The target is large ribosomal subunit protein eL18 from Thermoplasma acidophilum.

Target sequence: MDVSNKVSRALTQEIETLANISRESGSKLWRDIAERLASRRRGYASVNLSKIDKYAKDGDIIVVPGYVLGVGKISKKVTVGAYKFSKTAMEKLSNSGCAFMNISEIAKDNPKGTNVKIMR

Starting minibinder sequence: NDEDELYDLEILRKKVEGNTIIADVRAKNAEDLQKVIKFVGELAVENFKSRGYDISDYEEDVKMEMRIVEPKDGSEPYYRITFTPLGEKKQ

A model of the two together, with the target as the first chain:
């Protein structure tokens, strides 16, 4: 089935970038993330800021294979990668001085996936 | 509830380095680029205010610079937008 009209070019490029980084680095982490993003969207994780705040420590690199939502508060200073962020999540992350980005941008800076925390 | 609407992330990266806010973005056309610039600019202003900067007039109190970045890894070009507060910090 051709899903090109239903899947953004950005998501397809994200998946390919993660797979390429995994292949070059030898790390299976980014391939596993790419496979999750290539699957049905109903299987994507959904994580609120409150969960990130509860389990993360300052300086952590958090990857959510799916969505980051804006419920709760965030007081930790973290870097967060996800497929999508809600508008409220981006506002709160920005206001508390967190970095947020596409998962592939984290992978480019950390091809081995060292010290990356996956949240579901 | 509309507060939790998912947002297509044309913002590749947003972070704070010192007083400067960096937003790396992509857009399909000039109209979308202007919308993204406005959004990340609003995020920057709110961040500066939360850190105690006096931002009364965006054009006078925020320095915005933009350049095109061509990544060495062959990824598509993106815009790097930097925002710097020019107003004095109240606290």
């Amino acid at each position: 089935m051709d899903v090109s009209n239903k899947v953004s070019r950005a998501l397809t490029q994200e998946i390919e970038t993660l797979a390429n980084i995994s292949r070059e680095s030898g790390s299976k982490l980014w391939r596993d993330i790419a496979e999750r993003l290539a699957s049905r969207r109903r299987g994507y994780a959904s994580v609120n800021l409150s969960k990130i705040d509860k389990y993360a420590k300052d300086g952590d690199i958090i990857v959510v294979p799916g969505y980051v939502l804006g419920v709760g508060k965030i007081s930790k200073k973290v870097t967060v990668g996800a497929y999508k962020f809600s508008k409220t999540a981006m506002e709160k992350l920005s206001n508390s001085g967190c970095a947020f980005m596409n998962i592939s941008e984290i992978a480019k800076d950390n091809p081995k996936g060292t010290n990356v925390k996956i949240m579901r | 509830n509309d507060e939790d609407e998912l947002y297509d992330l044309e913002i590749l990266r947003k972070k704070v380095e010192g007083n400067t806010i960096i937003a790396d973005v992509r857009a399909k056309n000039a109209e979308d680029l202007q919308k993204v610039i406005k959004f990340v600019g609003e995020l920057a202003v709110e961040n500066f205010k939360s850190r105690g900067y006096d931002i009364s007039d965006y054009e006078e109190d925020v320095k915005m610079e933009m350049r095109i970045v061509e990544p060495k890894d062959g990824s598509e070009p993106y815009y790097r937008i930097t925002f710097t507060p020019l107003g004095e910090k109240k606290q």

Nothing here is measured: every structure and every effect on binding is a prediction.

## Variant 1: D4T, E46Y, N47L

In the starting binder, loop residue D4 grazes target S86 and T88. On the first helix, E46 brushes target N95, and N47 hydrogen-bonds to the backbone of target S94.

The predicted consequence of D4T, E46Y and N47L is weaker binding, so the starting design remains the baseline. No reliable pose emerges. Leucine's side chain cannot hydrogen-bond, which may matter, but any of the three mutations could be responsible.

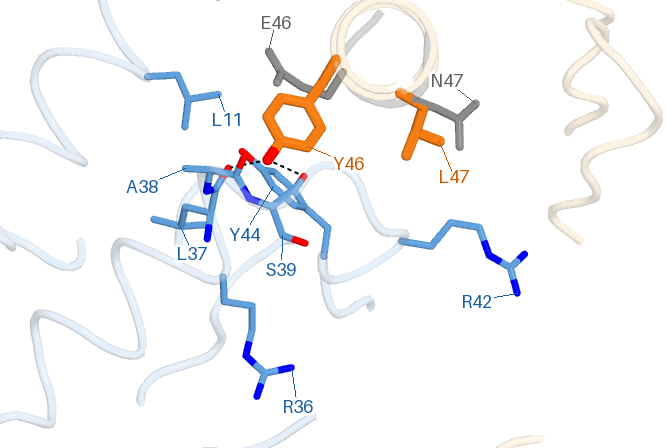
E46Y and N47L near target R36, R42 and Y44, with the old binder overlaid on the new pose (old side chains gray, new ones orange, target residues blue). In every panel, a dashed line is a polar contact in that particular model; the discussion ignores those that don't recur across predictions.

## Variant 2: E5I

Binder E5 sits in a loop, just reaching target S86 and K87. With E5I in place, predicted binding is weaker than for the baseline. The binder's placement becomes uncertain, and so faint an original contact does not explain why.

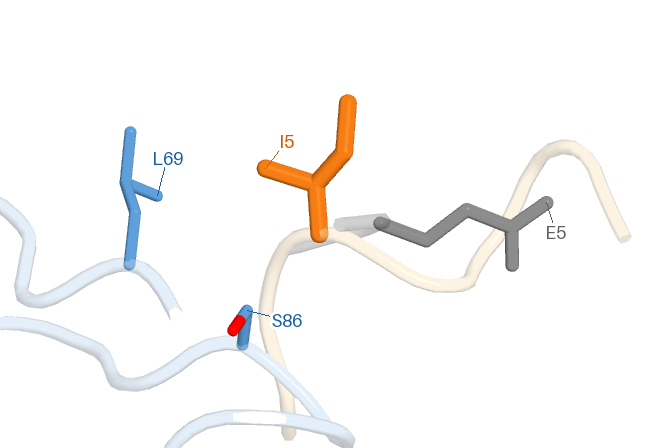
E5I beside target L69 and S86.

## Variant 3: L9H, R13N, F39Y

Binder loop residue L9 rests against target F85 and N102. R13, on the first strand, touches target M101 and forms a salt bridge with target E105, while helix residue F39 meets target K87 and M90.

In the model, L9H, R13N and F39Y appear to compromise binding. The pose is unresolved, but removing a charge pair while making two hydrophobic contacts more polar is a plausible cause.

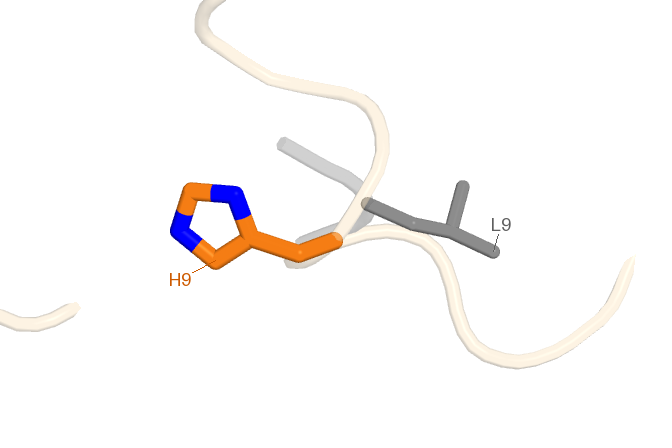
L9H, with the old binder overlaid on the new pose.

## Variant 4: E76L

Binder loop residue E76 makes only glancing contact with target Q13. E76L results in weaker predicted binding. There is no dependable pose, and the contacts offer no explanation.

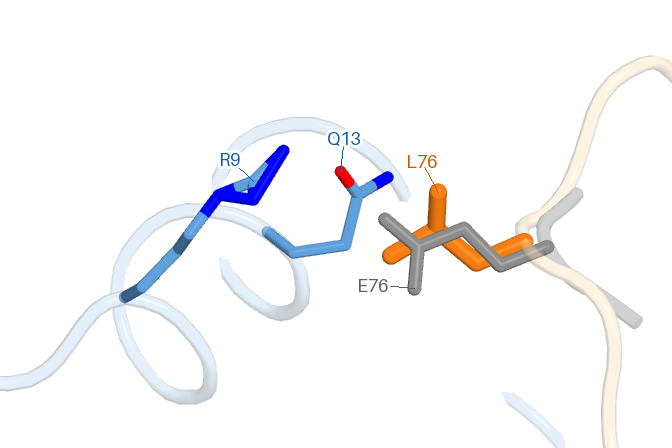
E76L near target R9 and Q13.

## Variant 5: I11G, E17Q, N19D, V40F

Binder loop residue I11 skims target M90, F100 and N102. E17 (first strand), N19 (loop) and V40 (first helix) have no lasting target contacts.

With I11G, E17Q, N19D and V40F in place, modelled binding falls below the baseline's, and the pose is uncertain. A looser loop or a bulkier helix residue might disturb the binder's own shape, but the effects cannot be separated.

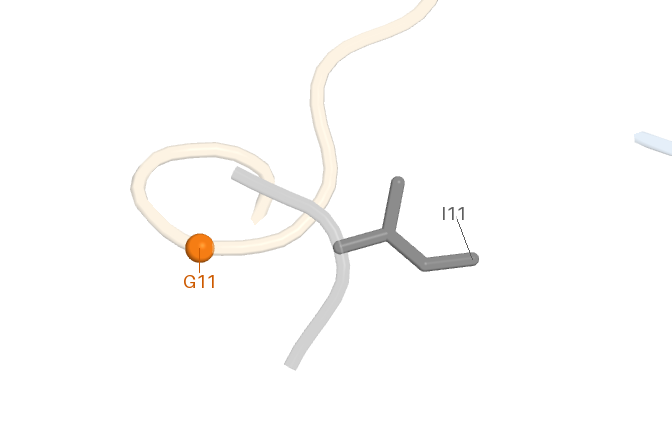
I11G, with the old binder superimposed on the new pose.

## Variant 6: E5N, L12K, L43S

Binder E5 grazes target S86 and K87, strand residue L12 shares a backbone hydrogen bond with target N102, and helix residue L43 leans on target E91.

E5N, L12K and L43S appear to hurt predicted binding. The complex has no clear arrangement. Lysine can still make a backbone bond, so the loss of two hydrophobic side chains is a likelier suspect.

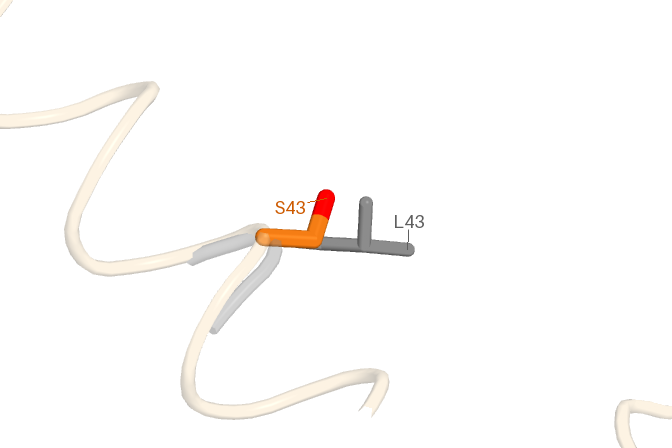
L43S, with the old binder overlaid on the new pose.

## Variant 7: Y7M, L12Q, R51K

Binder loop residue Y7 pairs its backbone with target F85 and lies against target M90. L12 pairs with target N102, while helix residue R51 has no regular partner.

The computed consequence of Y7M, L12Q and R51K is weakened binding. Losing the aromatic ring beside target M90 may contribute, though without a trustworthy pose that is a guess.

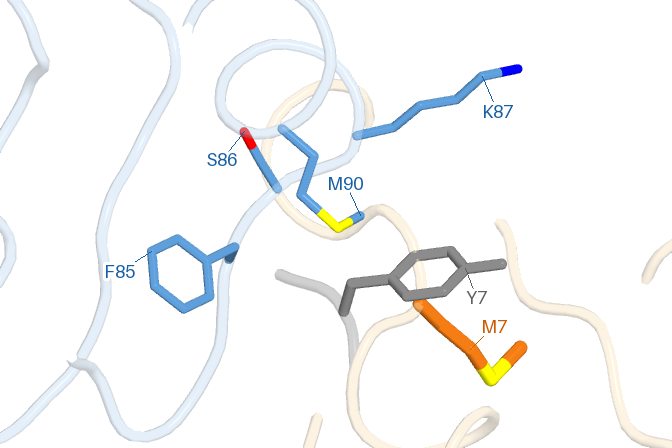
Y7M beside target F85, S86, K87 and M90.

## Variant 8: E76T

This mutation revisits binder E76, at the fringe of target Q13. With E76T in place, predicted binding is about the same, and the baseline is unchanged.

T76 makes no persistent contact, while binder S50 gains a hydrogen bond to the backbone of target N95. This loop may tolerate a small polar residue better than it does leucine.

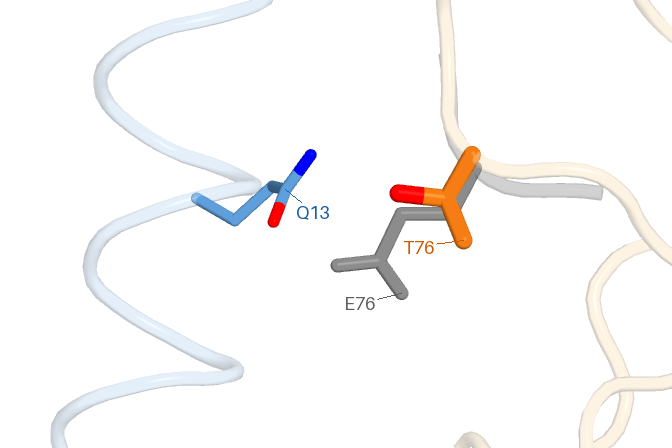
E76T near target Q13.

## Variant 9: D8Y, K14I, L43K

Binder loop residue D8 forms a salt bridge with target K84, and L43 touches target E91. Strand residue K14 lies against target S94 and F100, hydrogen-bonding to the first and pairing backbones with the second.

By prediction, D8Y, K14I and L43K appear to impair binding. No convincing pose results. The loss of a salt bridge, a hydrogen-bonding side chain or leucine's packing could each play a part.

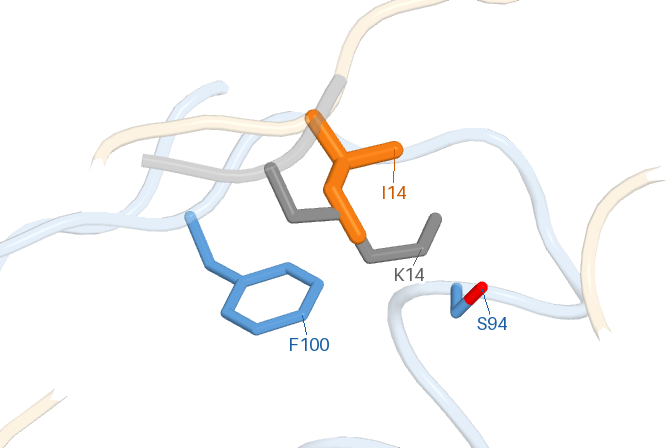
K14I beside target S94 and F100.

## Variant 10: D4I

Binder D4 lightly touches target S86 and T88. The expected consequence of D4I is weaker binding. The pose is again uncertain, but isoleucine cannot accept hydrogen bonds from those hydroxyl groups, and aspartate may suit them better.

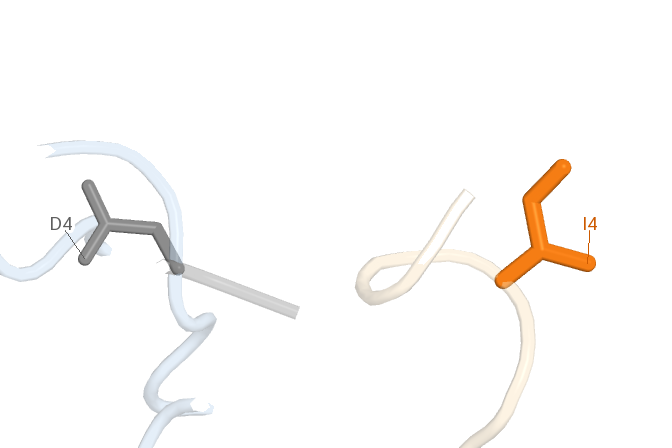
D4I, with the old binder superimposed on the new pose.

## Variant 11: Y7F, K14Y, G41S

Binder Y7 contacts target F85 and M90, K14 contacts target S94 and F100, and helix residue G41 has no stable partner. With Y7F, K14Y and G41S in place, predicted binding is far stronger, and this variant becomes the baseline.

F7 keeps its contacts and adds target K87. Y14 retains lysine's packing and hydrogen bonds, while S41 stays out of the interface. Binder D4 gains hydrogen bonds to target S86 and the G70 backbone, binder V16 reaches target G97, and binder L9 releases target F85 and N102.

Tyrosine plausibly offers target F100 a broader surface while still bonding to target S94, which isoleucine's side chain cannot do. Still, the credit belongs to the set.

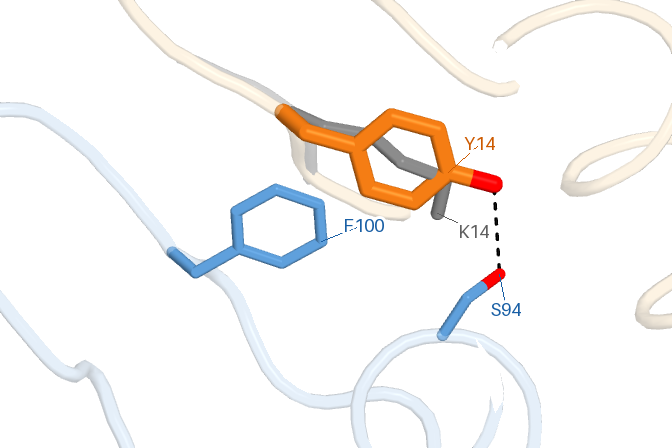
K14Y beside target S94 and F100.

## Variant 12: S50N

On the binder's first helix, S50 just reaches target N95. In the model, S50N appears neutral, and it is not kept.

N50 hydrogen-bonds to target N95, but the salt bridge from binder D8 to target K84 disappears, among other shifts. Gains and losses may cancel.

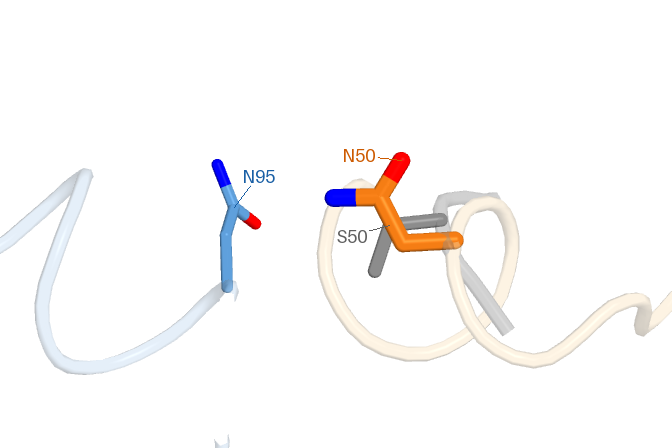
S50N beside target N95.

## Variant 13: N29T, E42S, E46N, S50N

Binder N29 (loop) and E42 (helix) lack consistent contacts, while E46 and S50 graze target N95. The predicted consequence of N29T, E42S, E46N and S50N is preserved binding, and the baseline stands.

N50 again hydrogen-bonds to target N95, and the other three gain nothing. Binder D8 again loses its salt bridge, suggesting a similar trade.

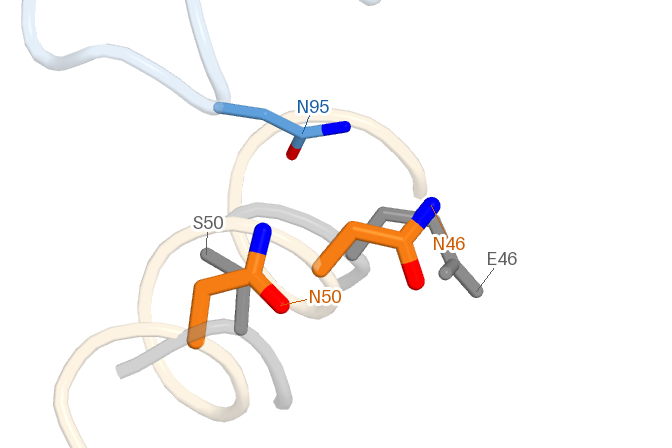
S50N and E46N around target N95.

## Variant 14: K28E

Binder loop residue K28 has no lasting target contact. With K28E in place, predicted binding is slightly stronger, making this the new baseline.

E28 forms a salt bridge with target K6. Reversing the charge probably turns a possible repulsion into a modest attraction.

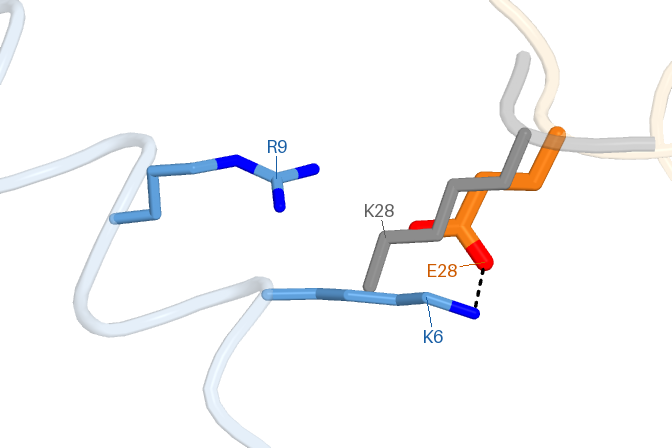
K28E near target K6 and R9.

## Variant 15: L6N

Binder loop residue L6 nestles against target Y67 and K84. L6N appears to compromise predicted binding.

N6 holds neither contact. Despite some new packing nearby, backbone hydrogen bonds vanish between binder E5 and target K87, and between binder F7 and target F85. Leucine likely anchors this stretch in a way that short, polar asparagine cannot.

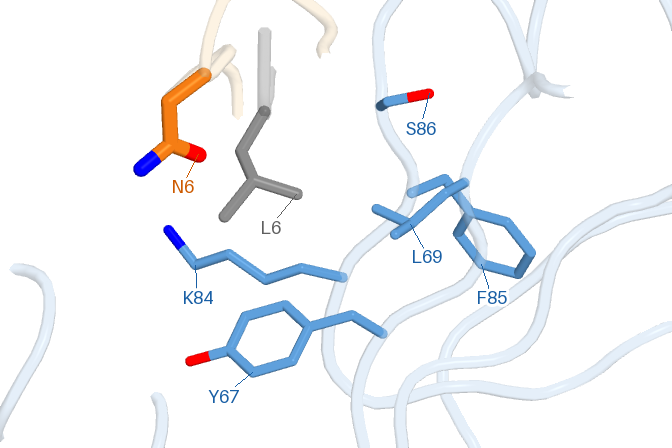
L6N among target Y67, L69, K84, F85 and S86.

## Variant 16: I11G, K15R, F39L, S50N

In the baseline, I11 touches target M90, strand residue K15 rests on target A99, F39 meets target K87 and M90, and S50 skims target N95. The computed consequence of I11G, K15R, F39L and S50N is slightly stronger binding, and all four join the baseline.

R15 and L39 keep the old contacts, N50 settles against target N95, and G11 only brushes target E105. Binder L9 regains target F85, and binder D8 trades its salt bridge for a hydrogen bond to target N102, while binder E5 and L12 lose backbone bonds. Glycine may let the loop resettle, but I11G also appears in variant 5, so it is no sure benefit alone.

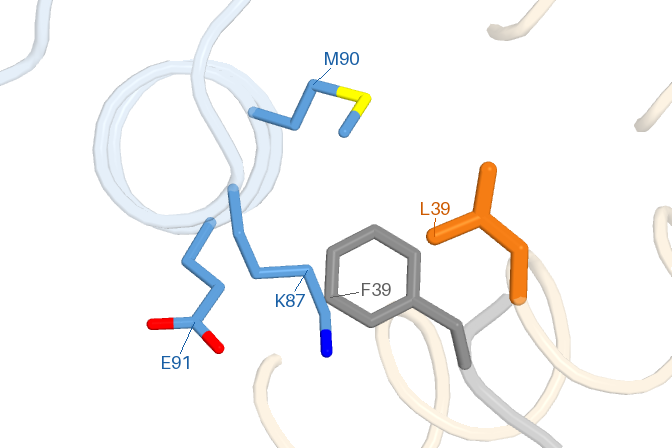
F39L beside target K87, M90 and E91.

## Variant 17: L6Q

Binder L6 now lies against target Y67, K84 and S86. With L6Q in place, modelled binding is slightly weaker than for the baseline.

Q6 keeps those contacts and adds a hydrogen bond to the backbone of target S86. Longer than asparagine, glutamine may mimic leucine better, yet its new bond may not repay the cost of shielding an amide from water.

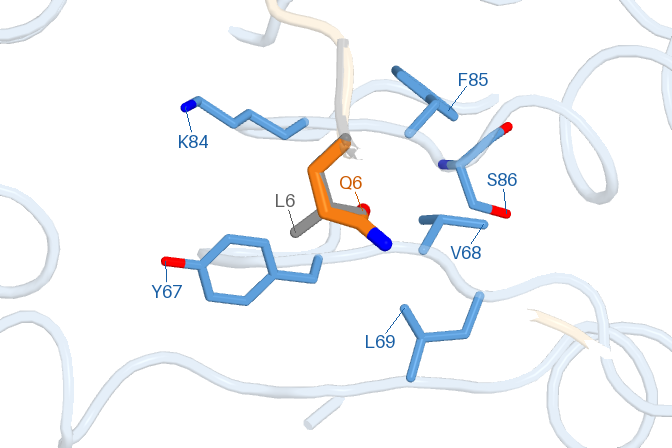
L6Q among target Y67, K84 and S86.

## Variant 18: R15M, V16L, L43Q

On the binder's first strand, R15 touches target A99, and V16 touches target S94 and G97. L43 now sits against target M90, E91 and F100.

In the model, R15M, V16L and L43Q appear to compromise binding severely. M15 keeps its contact, but L16 loses target S94, Q43 retains only target E91, and binder L39 lets go of target K87 and M90. A polar residue at position 43 may loosen the helix from a hydrophobic patch. That fits variants 6 and 9, although none changes this position alone.

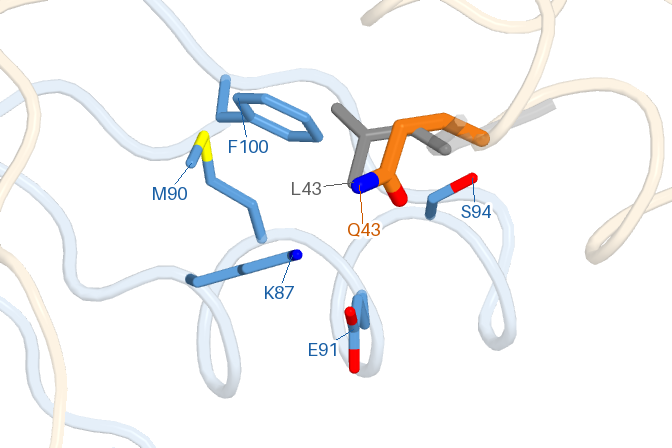
L43Q among target K87, M90, E91, S94 and F100.

## The final design

Variant 16 is the best overall, with far stronger predicted binding than the start. It carries Y7F, I11G, K14Y, K15R, K28E, F39L, G41S and S50N.

Final sequence: NDEDELFDLEGLRYRVEGNTIIADVRAENAEDLQKVIKLVSELAVENFKNRGYDISDYEEDVKMEMRIVEPKDGSEPYYRITFTPLGEKKQ

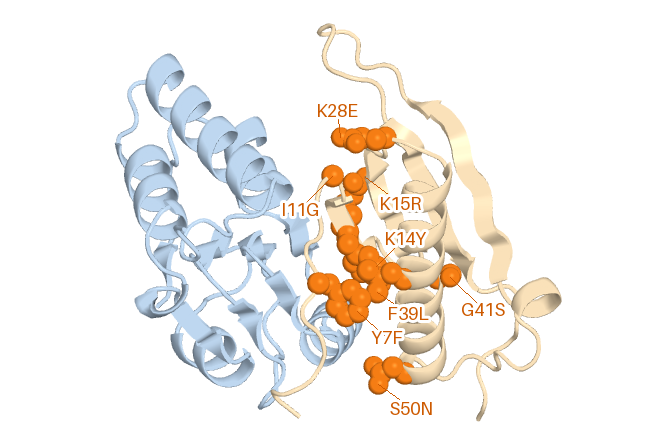
The final complex, with the target pale blue, the binder pale orange and side chains that differ from the start as orange spheres.

## What this target wants

The predictions favor a binder that pairs backbones with target F85 and F100 and covers the nonpolar surface around target M90. On the binder, that means leucine at 6, phenylalanine at 7, tyrosine at 14, and hydrophobic side chains at 9, 16, 39 and 43. Of these, only position 6 is tested alone.

Polar contacts surround that core. Binder D4 hydrogen-bonds to target T88, and binder N47 to target S94. Salt bridges join binder R13 to target E105 and D109, and a negative charge at binder position 28 brings a slight predicted gain, probably through target K6.

The predictions disfavor polar replacements for binder L6 and probably L43, as well as bulky aliphatic replacements for binder D4, E5 and E76. They also give little reward for an extra hydrogen bond alone, so keeping the hydrophobic packing comes first.